Changing an antibody against a Fionnbharthvirus pyrophosphatase

The target is a pyrophosphatase from Fionnbharthvirus: MTEETTYRAARLDAETIDDLAALPSSSIAYDDPQADNNTRAAFAAEALVAYVRRVGDPGELETAVTDLLGDLRHLCDALGLDFEDAAEMSFCHYDAEIRGEL

The starting antibody Fv, numbered sequentially along its heavy (H:) and light (L:) chains, with target residues left unprefixed: VH: EVQLVESGGGLVQPGGSLRLSCAASGFLFFPYSMNWVRQAPGKGLEWVGEIKRRRKGGTTHYAESVKGRFTISRDDSKNSLYLQMNSLKTEDTAVYYCARLMIGRKGARRYVYFLYPWGQGTTVTVSS VL: DIVMTQTPLSLSVTPGQPASISCKSSQSLVDSDGNTNLNWVLQKPGQSPQRLIYEVSNRFSGVPDRFSGSGSGTDFTLKISRVEAEDVGVYYCMQVLELITFGQGTKLEIK

Modelled complex:
Amino acid sequence: MTEETTYRAARLDAETIDDLAALPSSSIAYDDPQADNNTRAAFAAEALVAYVRRVGDPGELETAVTDLLGDLRHLCDALGLDFEDAAEMSFCHYDAEIRGEL
Amino acid sequence: EVQLVESGGGLVQPGGSLRLSCAASGFLFFPYSMNWVRQAPGKGLEWVGEIKRRRKGGTTHYAESVKGRFTISRDDSKNSLYLQMNSLKTEDTAVYYCARLMIGRKGARRYVYFLYPWGQGTTVTVSS
Amino acid sequence: DIVMTQTPLSLSVTPGQPASISCKSSQSLVDSDGNTNLNWVLQKPGQSPQRLIYEVSNRFSGVPDRFSGSGSGTDFTLKISRVEAEDVGVYYCMQVLELITFGQGTKLEIK
């Protein structure tokens, strides 16, 4: 059986929201975990771009990610959802995906 | 590498008690539901029970054959799963496996579930 | 409890020939989201069980493409297009809709 191989999304040389907005579009094929995880990162980039353009660009991608996570906590409160449960489930999906277990 | 290792098996008389442990390594333990599965000599796999992850209340469910006699618990700080077996019967003789319940995403229909990894098993013999 | 019934319980196959294993559930394994909660597990001699197929027909990484799963609702089939020596072991279907239950197992041997 294979050793612990991980398929983390390829590093992006992106510093700005415009860099993220320029990422190529693709879809999940379920036969190439590396390509699929690159695509999943691009899906998240698209959401971050939309958010930042709505609320204002803080100038750093790390801050933009942090701000979106904070507002998702507020949204979960408003919808009666448990953010910490969602975060926990999201880790399980991420873990399976970087290990190529699906 | 993800790994589960069972321990605590041995020889015990009918009516006795035994506590099995399952040590997890290579993955973050607390967000996963865990299961015990057993296999009597020369027989097939039999699900014994589960314990849900803490955010789902850590609730347990058991096969009818062990309900009231077996108790599953977990200690997330020690990355460990336990099976307390009381009032043991000869029918409880088996190799006991622990297994993690995995959850994956697929398309618009979301979750798929499967057991991975499985431990190597620990043998319990209930005999006079 | 959902009962899983496998046939045959034992199968002896000449290398290179196909094999087919049937699994039937006592009730539909389709959940409210349309997912079919049927997996296949293999236990090779002297080893722990290992994952083979999830959600009826999807092979796990490292599972050869000679393995295929099919079926719907309550009736499922695992096929091996050309049996090889490394395929010996006991095959279990497994439902994950309500708790977990296994079929009785099908022992595959080489003639």

Every structure and outcome here comes from prediction, and nothing is measured.

1. With glutamate in place of H:Leu28 and arginine in place of L:Ser61, the design ranks higher than the start and becomes the reference, the design that later trials build on and are compared with. H:Glu28 rests against Phe91, as the leucine does. Where serine only grazes Gly100, the longer arginine meets Pro33 and hydrogen-bonds to Tyr7 and the Gly100 backbone. That reach may help, though neither change is tested alone.

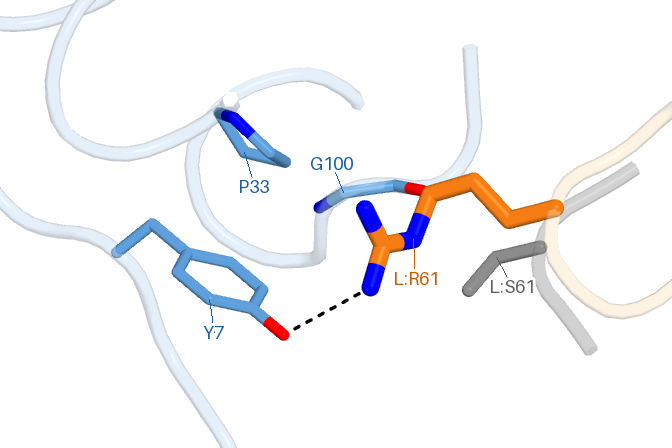
Arginine (new, orange) in place of L:Ser61 (old, gray), with target residues Tyr7, Pro33 and Gly100 in blue. In every panel, a dashed line is a polar contact in that particular model; the description keeps to bonds found in a majority of the models.

2. Asparagine in place of H:Pro31 and isoleucine in place of L:Arg61 rank lower. Asparagine keeps proline's contacts with Glu88 and Cys92 but misses Phe91. Isoleucine still touches Pro33, yet its hydrocarbon side chain cannot supply arginine's hydrogen bonds. A new salt bridge from H:Arg55 to Glu88 apparently does not compensate.

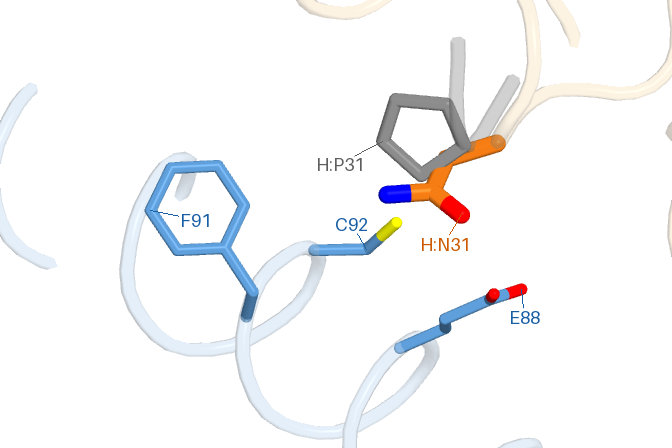
Asparagine in place of H:Pro31, beside Glu88, Phe91 and Cys92.

3. This trial puts leucine in place of H:Glu28, tyrosine in place of H:Phe30 and serine in place of L:Arg61, and it ranks lower. The heavy-chain positions keep their respective partners, Phe91 and Glu88. The visible loss is in the light chain, where serine gives up Tyr7, Pro33 and the bond to Gly100, again suggesting that the arginine is useful.

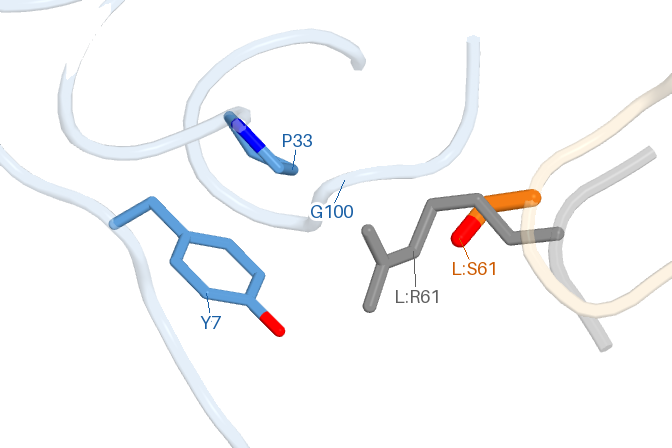
Serine in place of L:Arg61, near Tyr7, Pro33 and Gly100.

4. Phenylalanine in place of H:Tyr32, together with proline in place of H:Ile103, ranks lower. The ring stays against Cys92, but without a hydroxyl it cannot hydrogen-bond to Asp95. Proline keeps Met89 and trades His93 for Cys92. Either the missing bond or proline's constraint on the loop could be responsible.

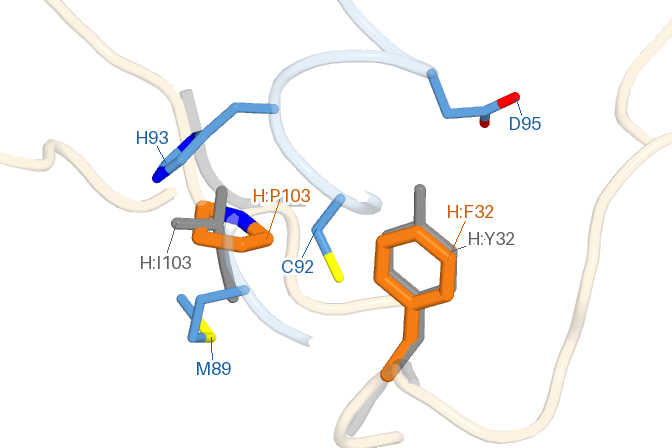
Proline in place of H:Ile103 and phenylalanine in place of H:Tyr32, with Met89, Cys92, His93 and Asp95.

5. Given arginine in place of H:Met102 and glutamate in place of H:Tyr111, the design ranks higher, and both changes carry forward. Methionine simply lies against Ala96 and Glu101, whereas arginine keeps Ala96 and forms salt bridges with Asp95 and Glu101. H:Glu111 turns a packing contact with His93 into a hydrogen bond. These gains seem to outweigh the like charge of nearby Arg99 and the loss of the H:Tyr32 bond to Asp95 and the H:Val2 contact with Arg99.

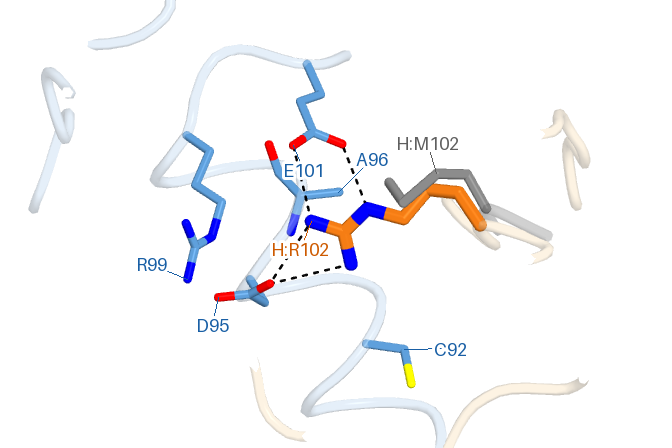
Arginine in place of H:Met102, among Asp95, Ala96, Arg99 and Glu101.

6. Isoleucine in place of H:Arg53 and methionine in place of H:Val112 rank lower. The arginine, in CDR-H2, pairs with Asp85 and Glu88 on a target helix and leans on Met89, while the short, neutral isoleucine only brushes Glu88. Methionine loses valine's contact with Leu102, so both changes may cost something.

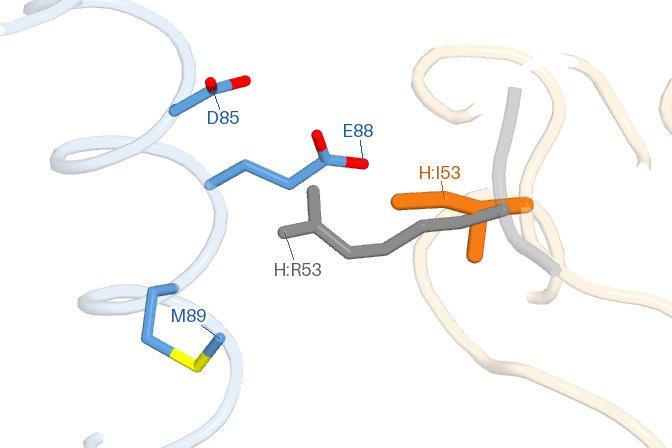
Isoleucine in place of H:Arg53, facing Asp85, Glu88 and Met89.

7. Next come tyrosine in place of H:Phe30, tyrosine in place of H:Phe114 and asparagine in place of H:Tyr116. The result ranks higher and becomes the reference. H:Tyr30 still sits against Glu88, and H:Tyr114 against Leu102. Both H:Tyr114 and H:Asn116 now hydrogen-bond to Glu101, and H:Tyr32 regains its bond to Asp95. Offering donors to the Glu101 carboxylate plausibly helps, but the credit belongs to the set.

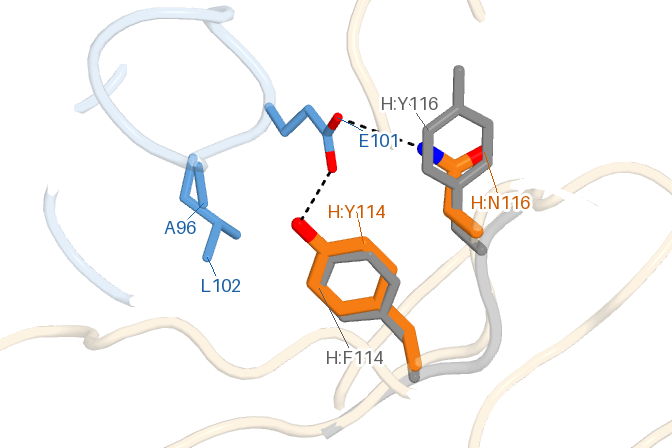
Tyrosine in place of H:Phe114 and asparagine in place of H:Tyr116, with Ala96, Glu101 and Leu102.

8. With lysine in place of both H:Arg53 and L:Tyr54, the design ranks lower. H:Lys53 preserves the salt bridges but loses Met89, so charge may not be all that matters there. In the light framework, L:Lys54 keeps Leu102 and bonds to the Glu101 backbone, while H:Val112 slips off Leu102. Lost packing is a possible cause.

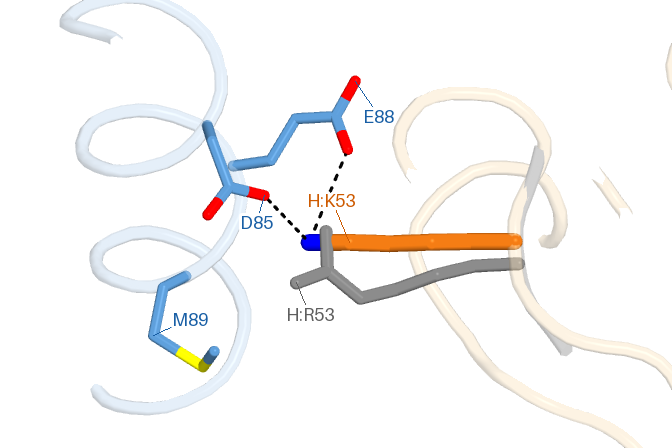
Lysine in place of H:Arg53, beside Asp85, Glu88 and Met89.

9. Proline in place of H:Phe27 and asparagine in place of H:Tyr30, both in CDR-H1, rank lower. Proline drops a faint contact with Arg99, and asparagine hardly reaches Glu88, which the larger ring covers. The H:Gly26 backbone bond to Arg99 and the H:Arg55 salt bridge to Asp82 also disappear, perhaps because the loops shift.

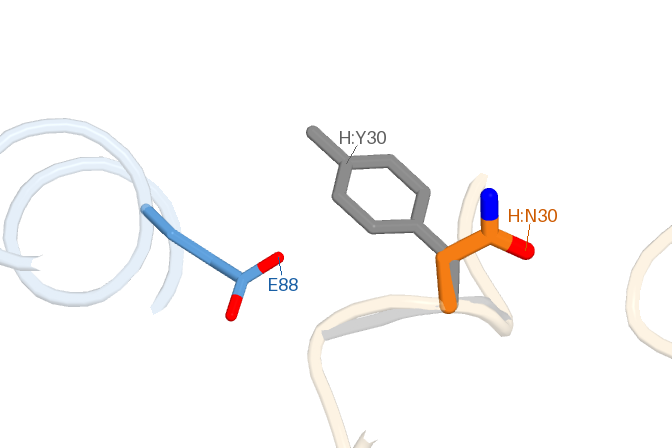
Asparagine in place of H:Tyr30, next to Glu88.

10. Combining phenylalanine in place of H:Tyr32 with tryptophan in place of H:Arg53 gives a design that ranks far lower. The new rings keep contact with Cys92 and Met89, respectively, but the hydrogen bond to Asp95 and the salt bridges to Asp85 and Glu88 are gone. Aromatic bulk looks like a poor substitute for polar partners along this acidic helix.

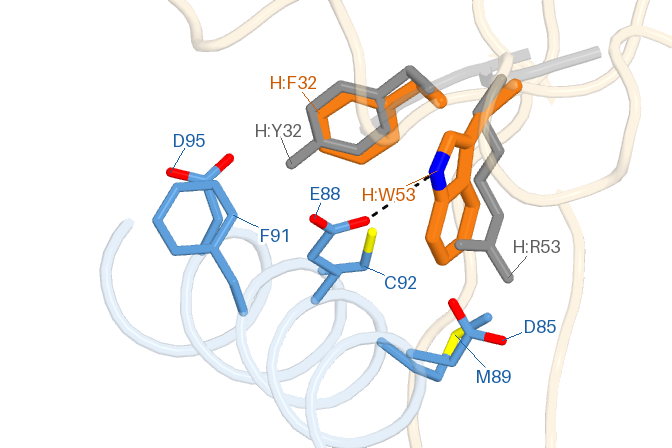
Tryptophan in place of H:Arg53 and phenylalanine in place of H:Tyr32, with Asp85, Glu88, Met89, Cys92 and Asp95.

11. Isoleucine in place of H:Arg55 and glutamate in place of H:Arg105 rank far lower. Isoleucine remains against Glu84, Asp85 and Glu88 but cannot pair with Asp82. H:Glu105 removes a like-charge encounter with Arg40, but it loses His93 and sets a negative charge beside Glu97, formerly a salt-bridge partner. A worse charge match probably explains the drop.

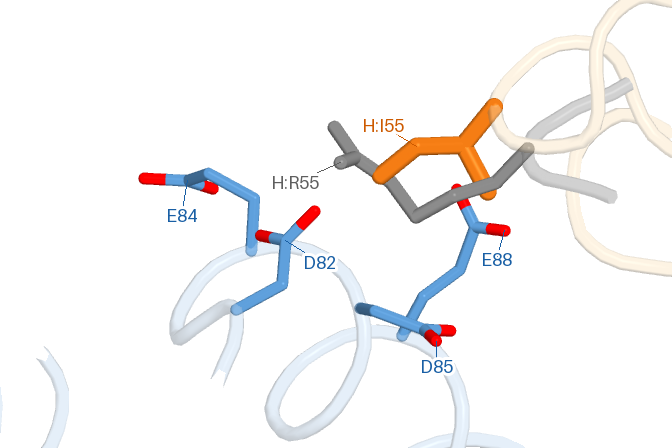
Isoleucine in place of H:Arg55, among Asp82, Glu84, Asp85 and Glu88.

12. The trial with tryptophan in place of H:Arg53 and tyrosine in place of H:Arg102 ranks far lower. Tryptophan touches Glu88, and tyrosine touches Ala96 and Glu101. Neither is charged, so the salt bridges from these positions to Asp85, Glu88, Asp95 and Glu101 vanish together, a likely source of the large fall.

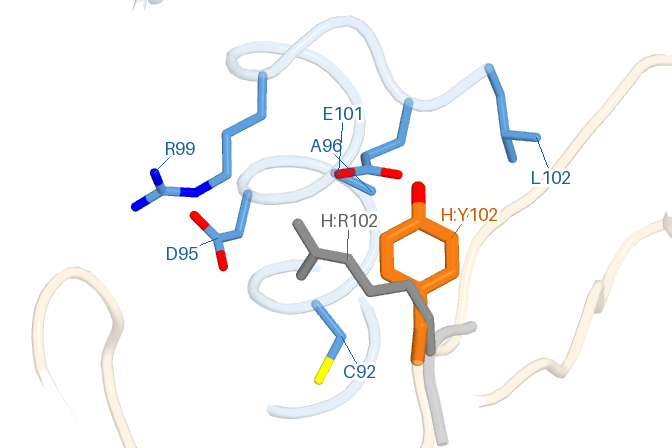
Tyrosine in place of H:Arg102, near Asp95, Ala96, Arg99 and Glu101.

13. Phenylalanine in place of H:Gly26, paired with alanine in place of H:Arg55, ranks lower. Glycine's backbone bond to Arg99 gives way to a glancing contact. Alanine gains a backbone hydrogen bond to Glu88 but is too short for Asp82 and Glu84. Gains elsewhere, including a salt bridge from H:Arg100 to Asp95, appear insufficient.

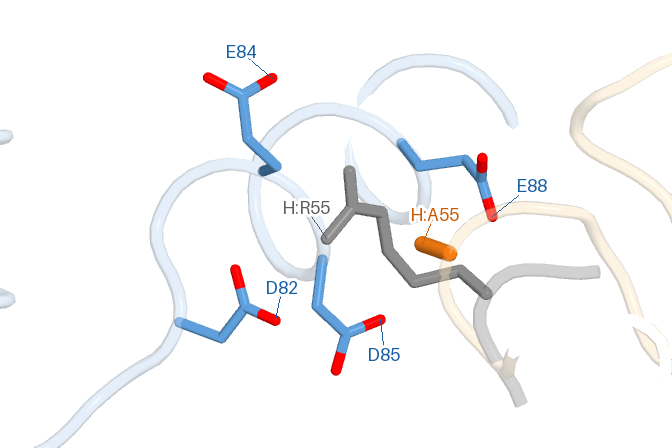
Alanine in place of H:Arg55, with Asp82, Glu84, Asp85 and Glu88.

14. With lysine in place of H:Arg100 and serine in place of H:Lys106, the design ranks lower. The arginine only skims Asp95 and Glu101, and its replacement skims Asp95 alone. Serine retains little of the contact between H:Lys106 and the target's Tyr30. These small differences do not clearly explain the result.

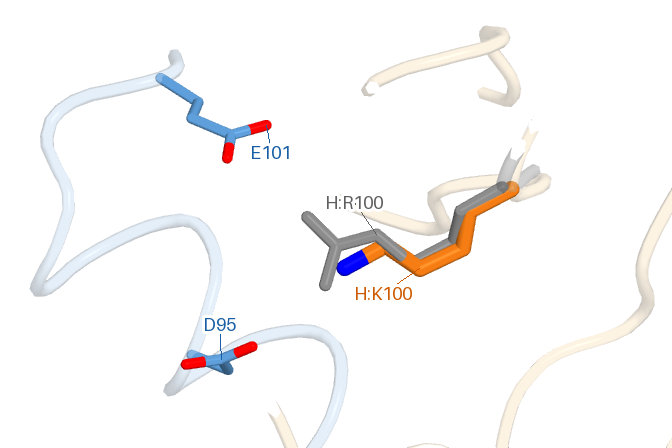
Lysine in place of H:Arg100, near Asp95 and Glu101.

The best design is the reference from trial 7, which holds the changes from trials 1, 5 and 7. It ranks far higher than the start, and its interface is predicted with moderate confidence.

Its sequence: VH: EVQLVESGGGLVQPGGSLRLSCAASGFEFYPYSMNWVRQAPGKGLEWVGEIKRRRKGGTTHYAESVKGRFTISRDDSKNSLYLQMNSLKTEDTAVYYCARLRIGRKGARREVYYLNPWGQGTTVTVSS VL: DIVMTQTPLSLSVTPGQPASISCKSSQSLVDSDGNTNLNWVLQKPGQSPQRLIYEVSNRFRGVPDRFSGSGSGTDFTLKISRVEAEDVGVYYCMQVLELITFGQGTKLEIK

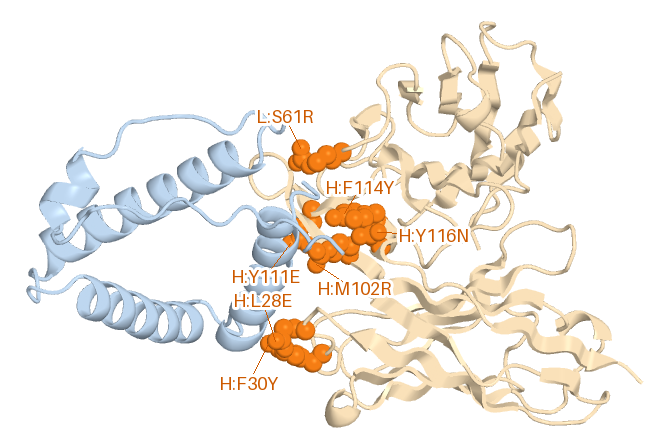
The final complex, with the target pale blue, the binder pale orange and side chains that differ from the start as orange spheres.

The predictions favor a binder that meets this target's acidic surface with long, positive side chains: H:Arg53 for Asp85 and Glu88, H:Arg55 for Asp82, H:Arg102 for Asp95 and Glu101, and H:Arg105 for Glu97. Around them, they favor hydrogen bonding from H:Tyr32 to Asp95, H:Glu111 to His93, H:Tyr114 and H:Asn116 to Glu101, and L:Arg61 to the Gly100 backbone. Close packing completes the modelled interface, with H:Tyr30, H:Pro31 and H:Ile103 along the helix and H:Val112 and L:Tyr54 at Leu102.

The predictions disfavor exchanging those arginines for neutral or acidic residues, removing the H:Tyr32 hydroxyl, and disturbing the backbone around H:Gly26. Even lysine in place of H:Arg53 appears only in a lower-ranking design. Because every trial combines changes, the overall pattern is better supported than the preference at any single position.